Minibinder mutants against a Bacteroidota thiamine phosphate synthase

A tryptophan on a target helix is the most distinctive residue of this site on thiamine phosphate synthase, an enzyme of vitamin B1 synthesis. Around it lie alanines, a methionine and several charged side chains. Nothing here was measured: the structures and outcomes all come from computational prediction.

Target sequence: MEMKRPHGVYLVVDPKRDWPELLRQLTRALEGGLGLVQVWNHWAEGISRKQKLDFLGEVAARCGEYGVPVLMHEDWALAREAGLQGVHFDEIPADPAAIRMALEGSMIGVTVGNDLEKIERAGELGVDYISFCAVFPSSSVGSCEIVRPENIRAARGVTDVPIFLSGGIRPGNLSRLAGLDFDGVAVISGILDAADPAAAVAAYRGALLELKN

Starting binder, 94 residues: LNLDSLQSLIILMEVYIEQNPKNSEKAEKSFVEIEEIYSKLQKIEDSSSDSSSDSSSDSSSEFESLLSRIEDKIEKLKPFFSDEQKDVVRKFLQ

This is the structural model for those sequences.
């Protein structure tokens, strides 16, 4: 039997934020019904590996109470040491077969964009999902090109794995993605900056459910 | 070269050694030495204070010496790897 098929609301946690407040917000967001959590490899200067492992332990403990998998962004050795459920890569790493072996049993996701060949190359890594980095322009997720809708549609012809969309997505603009075949959305500030993170997550979930109709 | 990248490289080299068993005795011996040096590096990092005025002391000098030693040991391990694997190791060490 395959592990849980990833879908729904995928929260990205930014560890440069204040940790006590961030962990409280995470607990509130979990109450709203998260599908996945990723810890962004975006540490403040001077944070030791021990501090990273302690923080990841705190995230894992909270998510574990809800059965929500935790993934580490990029740092797959840290994810393995922390006993996390997976890793998310922005770029396909060198020697993907060796890394797949080192991460046996872990969930792996890869960021894709307008290059459909990248989806095929991700197959060597045995990915469990893909994500598109920049759907709307106001994203704070970095220098991703805006993804063209035809490439999102074409991805379904290349892979059967779950597809996540990210970049500037809000409950109010999700209807603009109607007709695209995807399985969830990844969000940072729309949840972490909300006055009520649980309500924010529920709003994303409600908007996703309405797109099915 | 930082300790997070070094940990990733050490894990990959373990996979590479397991894939090439005909030279494994010498390669495994060298790999054990690399792991021992890495353990010492990690202990220094875990116990260090944030005081930069003390970083030129014995702890900082020992850290640099261990980094040089582990890099030298990794270079001596590379002949047991394929050309593609050597290229991966080279990229990590830059």
């Amino acid at each position: 039997m395959e592990m849980k098929r990833p879908h729904g609301v995928y929260l990205v946690v930014d560890p440069k934020r204040d940790w006590p407040e961030l962990l409280r917000q995470l607990t509130r967001a979990l109450e709203g019904g998260l599908g996945l959590v990723q810890v962004w490899n975006h540490w403040a200067e001077g944070i030791s590996r021990k501090q990273k492992l302690d923080f990841l332990g705190e995230v894992a403990a909270r998510c574990g109470e809800y059965g929500v998998p935790v993934l580490m962004h990029e740092d797959w050795a840290l994810a393995r040491e922390a006993g996390l459920q997976g890793v998310h890569f922005d770029e396909i790493p060198a020697d993907p077969a060796a890394i797949r072996m080192a991460l046996e049993g872990s969930m792996i996701g890869v960021t894709v964009g307008n290059d459909l060949e990248k989806i095929e190359r991700a197959g060597e890594l045995g990915v469990d999902y893909i994500s598109f980095c920049a759907v709307f322009p106001s994203s704070s997720v970095g220098s991703c090109e805006i993804v063209r809708p035809e490439n999102i549609r074409a991805a379904r012809g290349v892979t059967d794995v779950p597809i996540f969309l990210s970049g500037g997505i809000r409950p109010g603009n999700l209807s603009r993605l109607a007709g695209l075949d995807f399985d969830g959305v990844a969000v940072i500030s729309g949840i972490l900056d909300a006055a009520d993170p649980a309500a924010a997550v529920a709003a994303y979930r409600g908007a996703l459910l309405e797109l099915k109709n | 070269l930082n300790l997070d990248s070094l940990q990733s490289l050490i894990i990959l080299m373990e996979v590479y050694i397991e894939q090439n068993p005909k030279n494994s005795e010498k390669a495994e011996k060298s790999f054990v030495e690399i792991e021992e040096i890495y353990s010492k590096l990690q202990k220094i990092e875990d116990s260090s204070s944030d005081s930069s005025s003390d970083s030129s002391s014995d702890s900082s000098s020992e850290f640099e010496s261990l980094l040089s030693r582990i890099e030298d040991k990794i270079e001596k391990l590379k002949p047991f790897f394929s050309d593609e694997q050597k290229d991966v190791v080279r990229k990590f060490l830059q």

The starting binder lays helix 1 across the target's Trp76, reaching from Arg49 and Lys52 at one end to Asp95 and Met101 at the other. Each mutant is built on and compared with the baseline, the best design so far. Mutations are always in the binder.

1. Valine 15 to alanine shortens a helix 1 side chain that rests on the target's Ala98 and Met101. Predicted binding is weaker, and the baseline stays. The mutant has no reliable modelled position on the target, perhaps because a lone methyl group cannot fill this nonpolar spot.

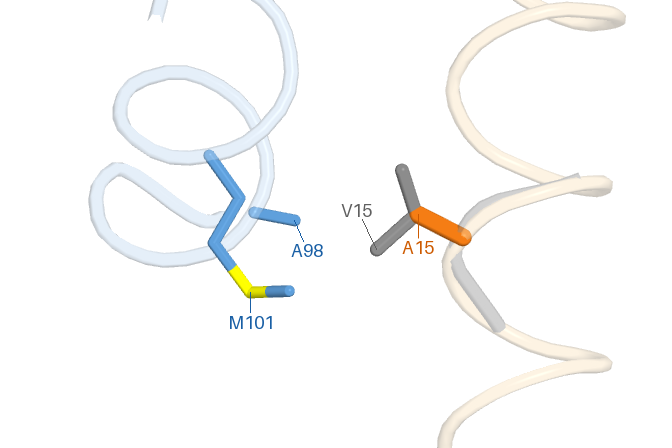
Valine 15 to alanine, overlaid on the earlier pose beside Ala98 and Met101, with the old side chain gray, the new one orange and target residues blue. Only one of the repeated predictions is pictured each time, with dashes for its possible hydrogen bonds; a bond that most other predictions lack is treated as absent in the text.

2. Aspartate 4 to tyrosine is paired with isoleucine 11 to glutamate. Asp4 forms salt bridges with the target's Arg49 and Lys52, while Ile11 lies against its Trp76, Ala77 and Arg80. The pair is predicted to weaken binding and is dropped. No dependable pose emerges. Losing the salt bridges or placing a charge beside the tryptophan could each be responsible.

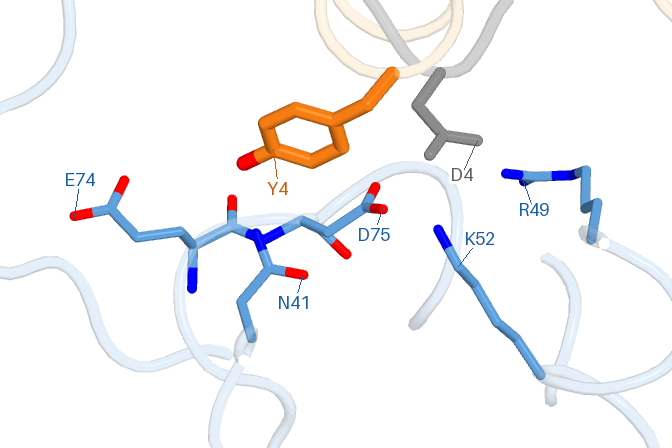
Aspartate 4 to tyrosine, near the target's Arg49, Lys52 and Asp75.

3. Serine 8 to asparagine comes with glutamine 42 to valine. Ser8 sits against the target's Trp76, and Gln42, on helix 2, grazes its Arg49. Predicted binding is much stronger, making this the new baseline. Asn8 hydrogen bonds to the target's Asp75 and to the backbone of Trp76 and Ala77, while Val42 makes no lasting contact. The binder also gains a salt bridge from Glu14 to target Arg80 and packing of Phe92 on Trp76. The longer polar reach of asparagine is the likely cause, though neither mutation is tested alone.

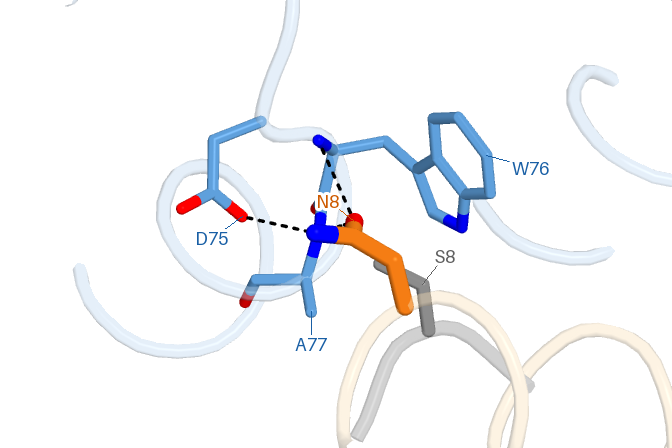
Serine 8 to asparagine, with the target's Asp75, Trp76 and Ala77.

4. Aspartate 4 to asparagine neutralizes a residue that pairs with the target's Arg49 and Lys52 but also lies near its like-charged Asp75. The mutant is inferior by the score and is set aside. Asn4 hydrogen bonds to Arg49 and Asp75, but the salt bridges are gone. Their attraction apparently outweighs any repulsion from Asp75.

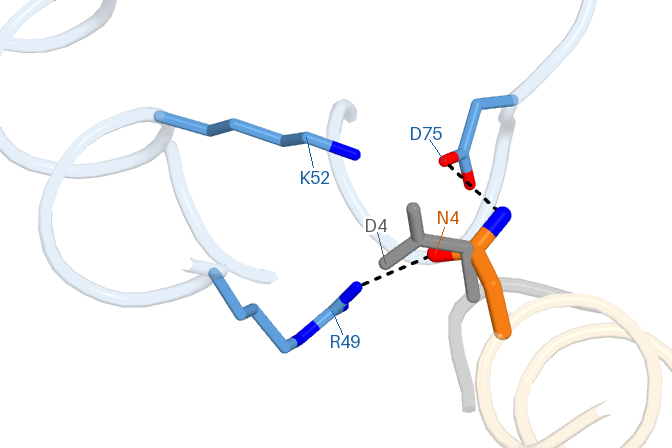
Aspartate 4 to asparagine, among the target's Arg49, Lys52 and Asp75.

5. Aspartate 46 to tyrosine alters a helix 2 residue with no consistent target contact. Predicted binding weakens, so Asp46 stays. The ring packs on the target's Lys50, and small contacts shift along helix 1 without clearly explaining the loss. An acid may simply suit this positively charged stretch better.

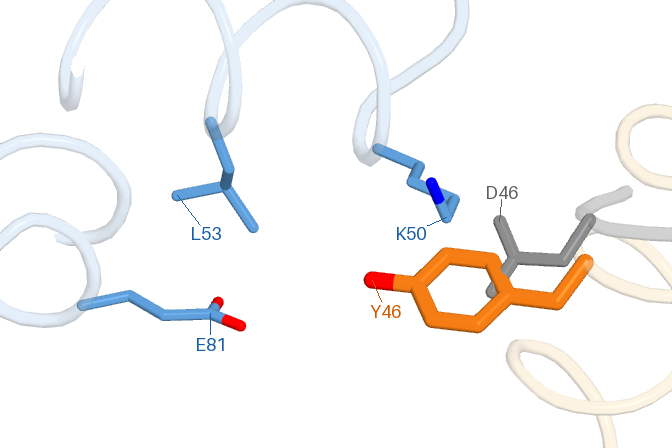
Aspartate 46 to tyrosine, near the target's Lys50, Leu53 and Glu81.

6. Valine 15 to tryptophan is combined with tyrosine 38 to glutamate. Val15 nestles against the target's Ala98, Met101 and Ala102, whereas Tyr38 has no regular partner. This mutant is far inferior by the score and is discarded. The model cannot place it with confidence. A bulky indole plausibly overfills the space that valine occupies, but Glu38 may contribute too.

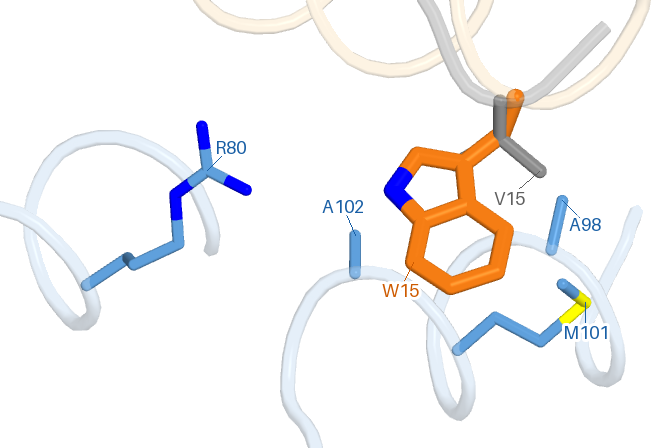
Valine 15 to tryptophan, overlaid on the earlier pose by the target's Ala98, Met101 and Ala102.

7. Isoleucine 11 to valine trims one carbon from a side chain touching the target's Trp76, Ala77 and Arg80. The mutation is predicted to strengthen binding and joins the baseline. Val11 keeps the same partners, so the contacts offer no direct explanation. The smaller branched group may let helix 1 sit more comfortably.

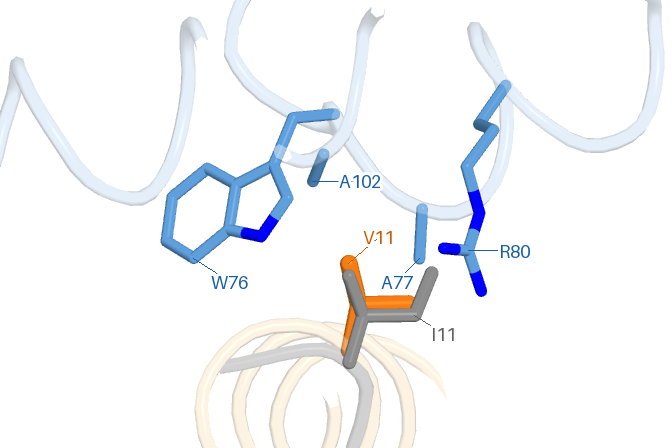
Isoleucine 11 to valine, against the target's Trp76, Ala77 and Arg80.

8. Glutamine 19 to methionine changes a residue that leans on the target's Met101. Predicted binding is about the same, and Gln19 is retained. Met19 touches both Met101 and Ala98, and the binder's Tyr16 also reaches Ala98. Extra nonpolar contact at this edge seems to add little.

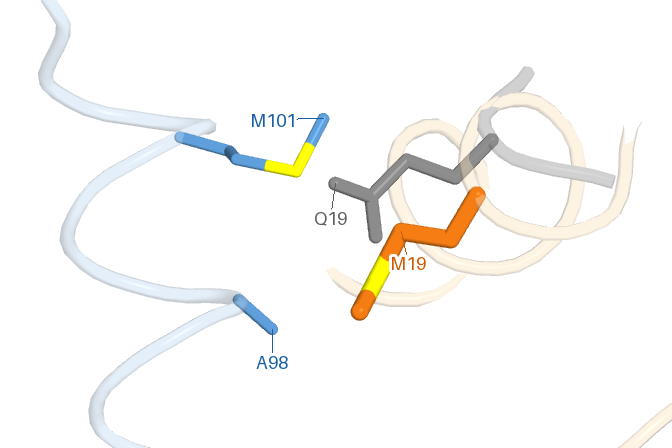
Glutamine 19 to methionine, beside the target's Ala98 and Met101.

9. Tyrosine 38 to alanine removes a helix 2 ring that, in the current baseline, just brushes the target's Arg49. The mutant is superior by the score and becomes the baseline. Ala38 has no stable contact, but the binder's Glu45 now packs on target Ser48 and hydrogen bonds to the Arg49 backbone, and its Asp46 hydrogen bonds to Ser48. Meanwhile the binder's Gln7 loses its hydrogen bond to Arg49 and its contact with Ala77. Removing the ring may allow helix 2 to settle against the target.

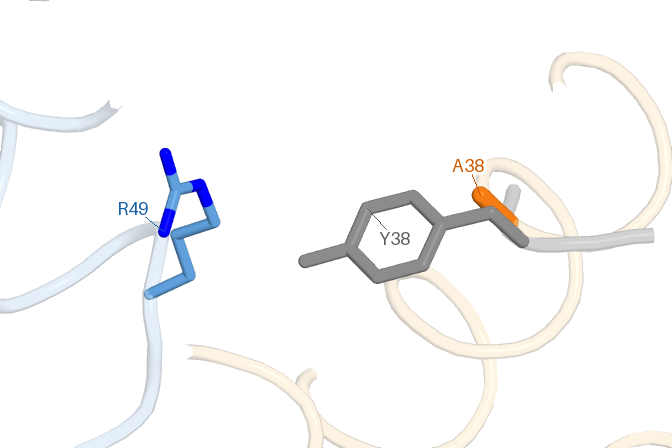
Tyrosine 38 to alanine, near the target's Arg49.

10. Valine 88 to isoleucine enlarges a helix 4 residue that packs against the target's Ala94. Predicted binding is much weaker, and the baseline is unchanged. No trustworthy pose is found, which leaves the large effect of one added carbon unexplained.

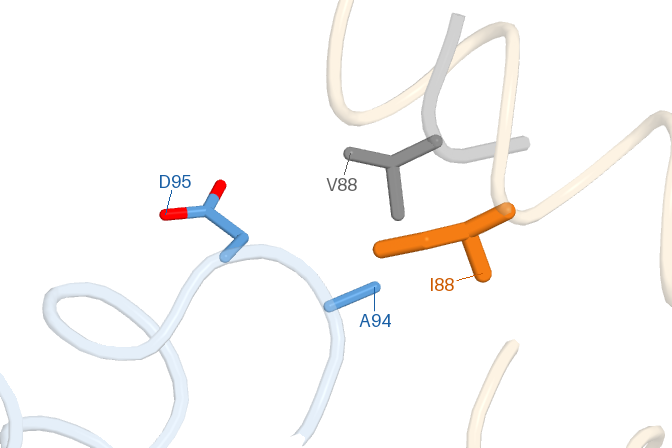
Valine 88 to isoleucine, overlaid on the earlier pose near the target's Ala94 and Asp95.

11. Glutamine 7 to methionine accompanies lysine 91 to arginine. Gln7 rests on the target's Arg49, and Lys91, on helix 4, has no persistent contact. Together they are predicted to strengthen binding, and both are carried forward. Met7 still packs on Arg49, Arg91 lightly touches target Ala94, and the binder's Asp46 loses a hydrogen bond to the target's Lys50 backbone. Methionine may suit the hydrocarbon part of Arg49, but the gain cannot be assigned to either mutation.

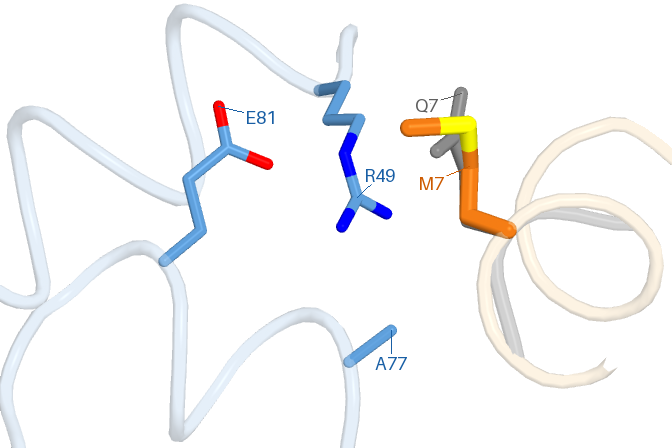
Glutamine 7 to methionine, with the target's Arg49, Ala77 and Glu81.

12. Lysine 76 to glutamate reverses a charge on the binder's helix 3, at a position without regular target contact. Predicted binding is essentially unchanged, so the baseline stands. Glu76 finds no partner either, and is probably too distant for its charge to matter.

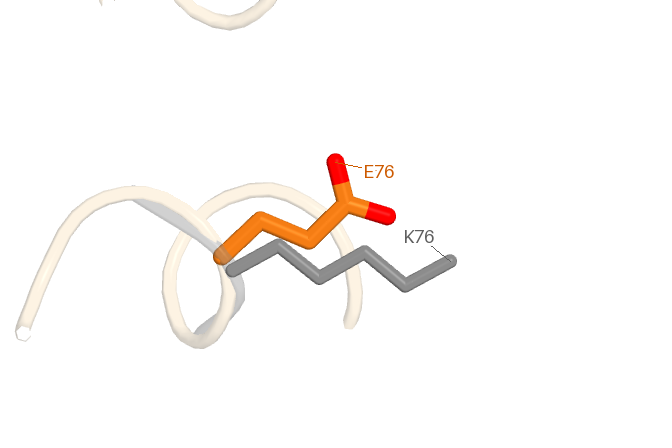
Lysine 76 to glutamate, with no target residue close enough to draw.

13. Glutamate 36 to alanine and serine 57 to alanine affect helices 2 and 3, where neither residue engages the target. The mutant is comparable by the score and is not adopted. Both alanines stay clear of the interface, which likely accounts for the result.

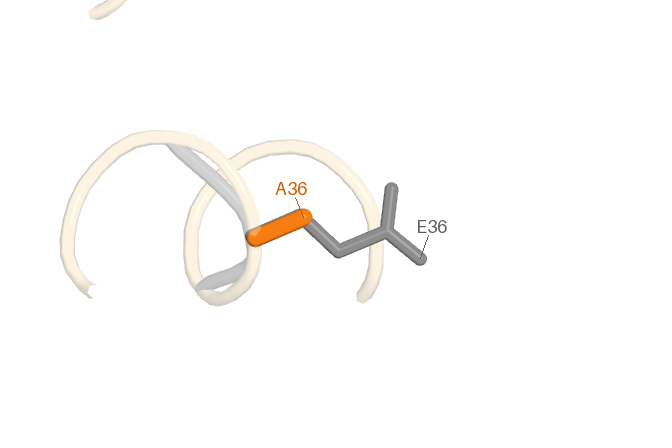
Glutamate 36 to alanine, with no target residue within drawing range.

14. Glutamate 14 to tyrosine replaces the binder's salt bridge partner for target Arg80. It is predicted to weaken binding sharply, and Glu14 is kept. The resulting pose is too uncertain to interpret. The lost charge pair is a likely cause, possibly compounded by the bulk of the ring.

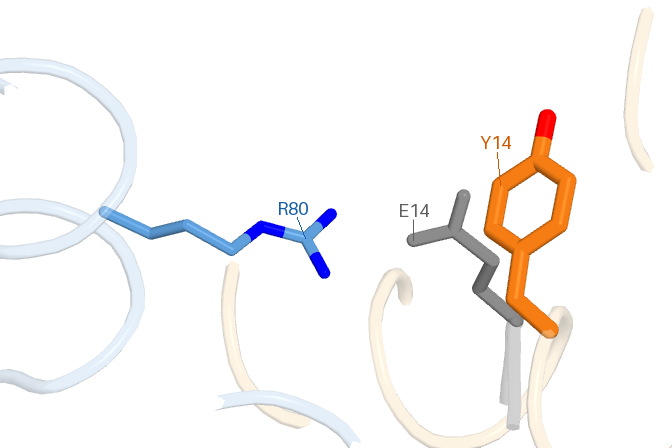
Glutamate 14 to tyrosine, overlaid on the earlier pose next to the target's Arg80.

15. Glutamate 45 to aspartate is joined by valine 88 to isoleucine. Glu45 contacts the target's Ser48 and Arg49 backbone, while Val88 now only skims its Asp95. Predicted binding holds roughly level, and neither mutation is kept. Asp45 preserves the glutamate's contacts, and Ile88 packs on Ala94 and Asp95. The contrast with mutant 10 suggests that the effect of Ile88 depends on context, since positions 7, 45 and 91 all differ here.

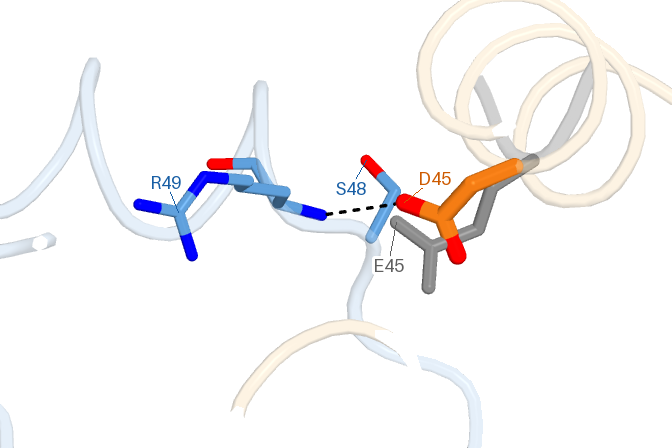
Glutamate 45 to aspartate, beside the target's Ser48 and Arg49.

16. Valine 11 to tyrosine puts a ring where valine meets the target's Trp76 and Ala77. Predicted binding is weaker, so Val11 remains. Tyr11 lies along target Ala77, Arg80 and Glu81 and hydrogen bonds to Glu81, but no longer touches Trp76. The binder's Leu12 also loses Trp76 and Ile99. The ring seems to gain peripheral contacts at the expense of central packing.

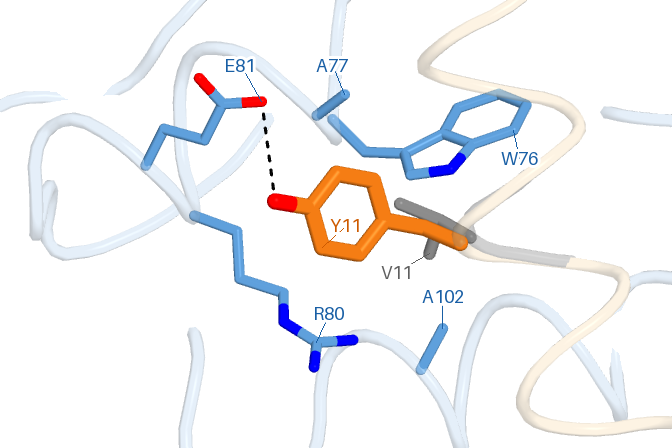
Valine 11 to tyrosine, among the target's Trp76, Ala77, Arg80 and Glu81.

17. Glutamate 18 to lysine flips the charge of a helix 1 residue with no sustained target contact. The score barely moves, and the baseline is retained. Lys18 also lacks a partner, so charge here appears to matter little.

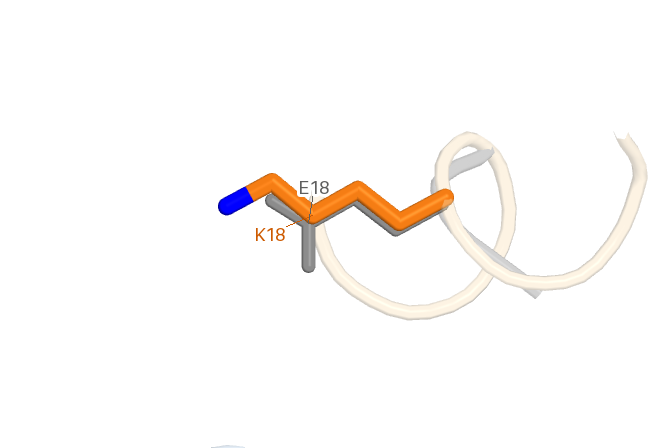
Glutamate 18 to lysine, with no target residue near enough to show.

The best design is mutant 11, which differs from the start by Met7, Asn8, Val11, Ala38, Val42 and Arg91. Its predicted binding is much stronger than that of the starting binder, and its interface is modelled with confidence.

Final binder: LNLDSLMNLIVLMEVYIEQNPKNSEKAEKSFVEIEEIASKLVKIEDSSSDSSSDSSSDSSSEFESLLSRIEDKIEKLKPFFSDEQKDVVRRFLQ

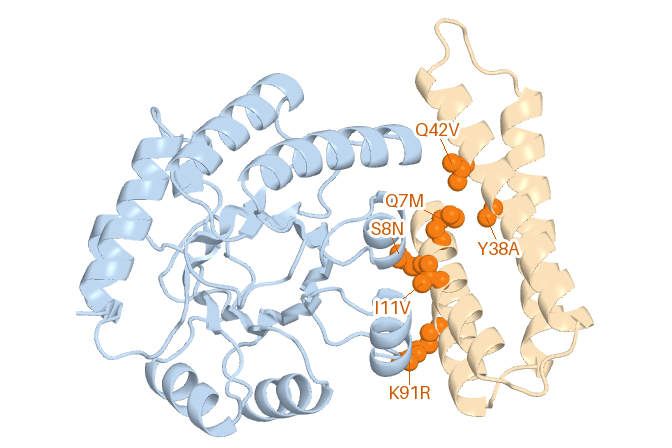
The final complex, with the target pale blue, the binder pale orange and side chains that differ from the start as orange spheres.

The predictions favor compact nonpolar side chains along helix 1. Binder Val11 and Leu12, joined by Phe92 from helix 4, pack on the target's Trp76, while Val15 fits against Ala98, Met101 and Ala102. Polar residues frame this core: asparagine at position 8 for the target's Asp75 and neighboring backbone, an acid at 4 for Arg49 and Lys52, and an acid at 14 for Arg80. The binder's Met7 on Arg49, Tyr16 on Asp95, and acidic 45 and 46 by Ser48 to Lys50 complete the interface, with alanine preferred over tyrosine at 38.

The predictions disfavor neutralizing the acids at 4 and 14, shrinking Val15, and placing large rings at 11, 46 and probably 15. Enlarging position 88 is risky and depends on context. The mutations tried at 18, 19, 36, 57 and 76 make little predicted difference.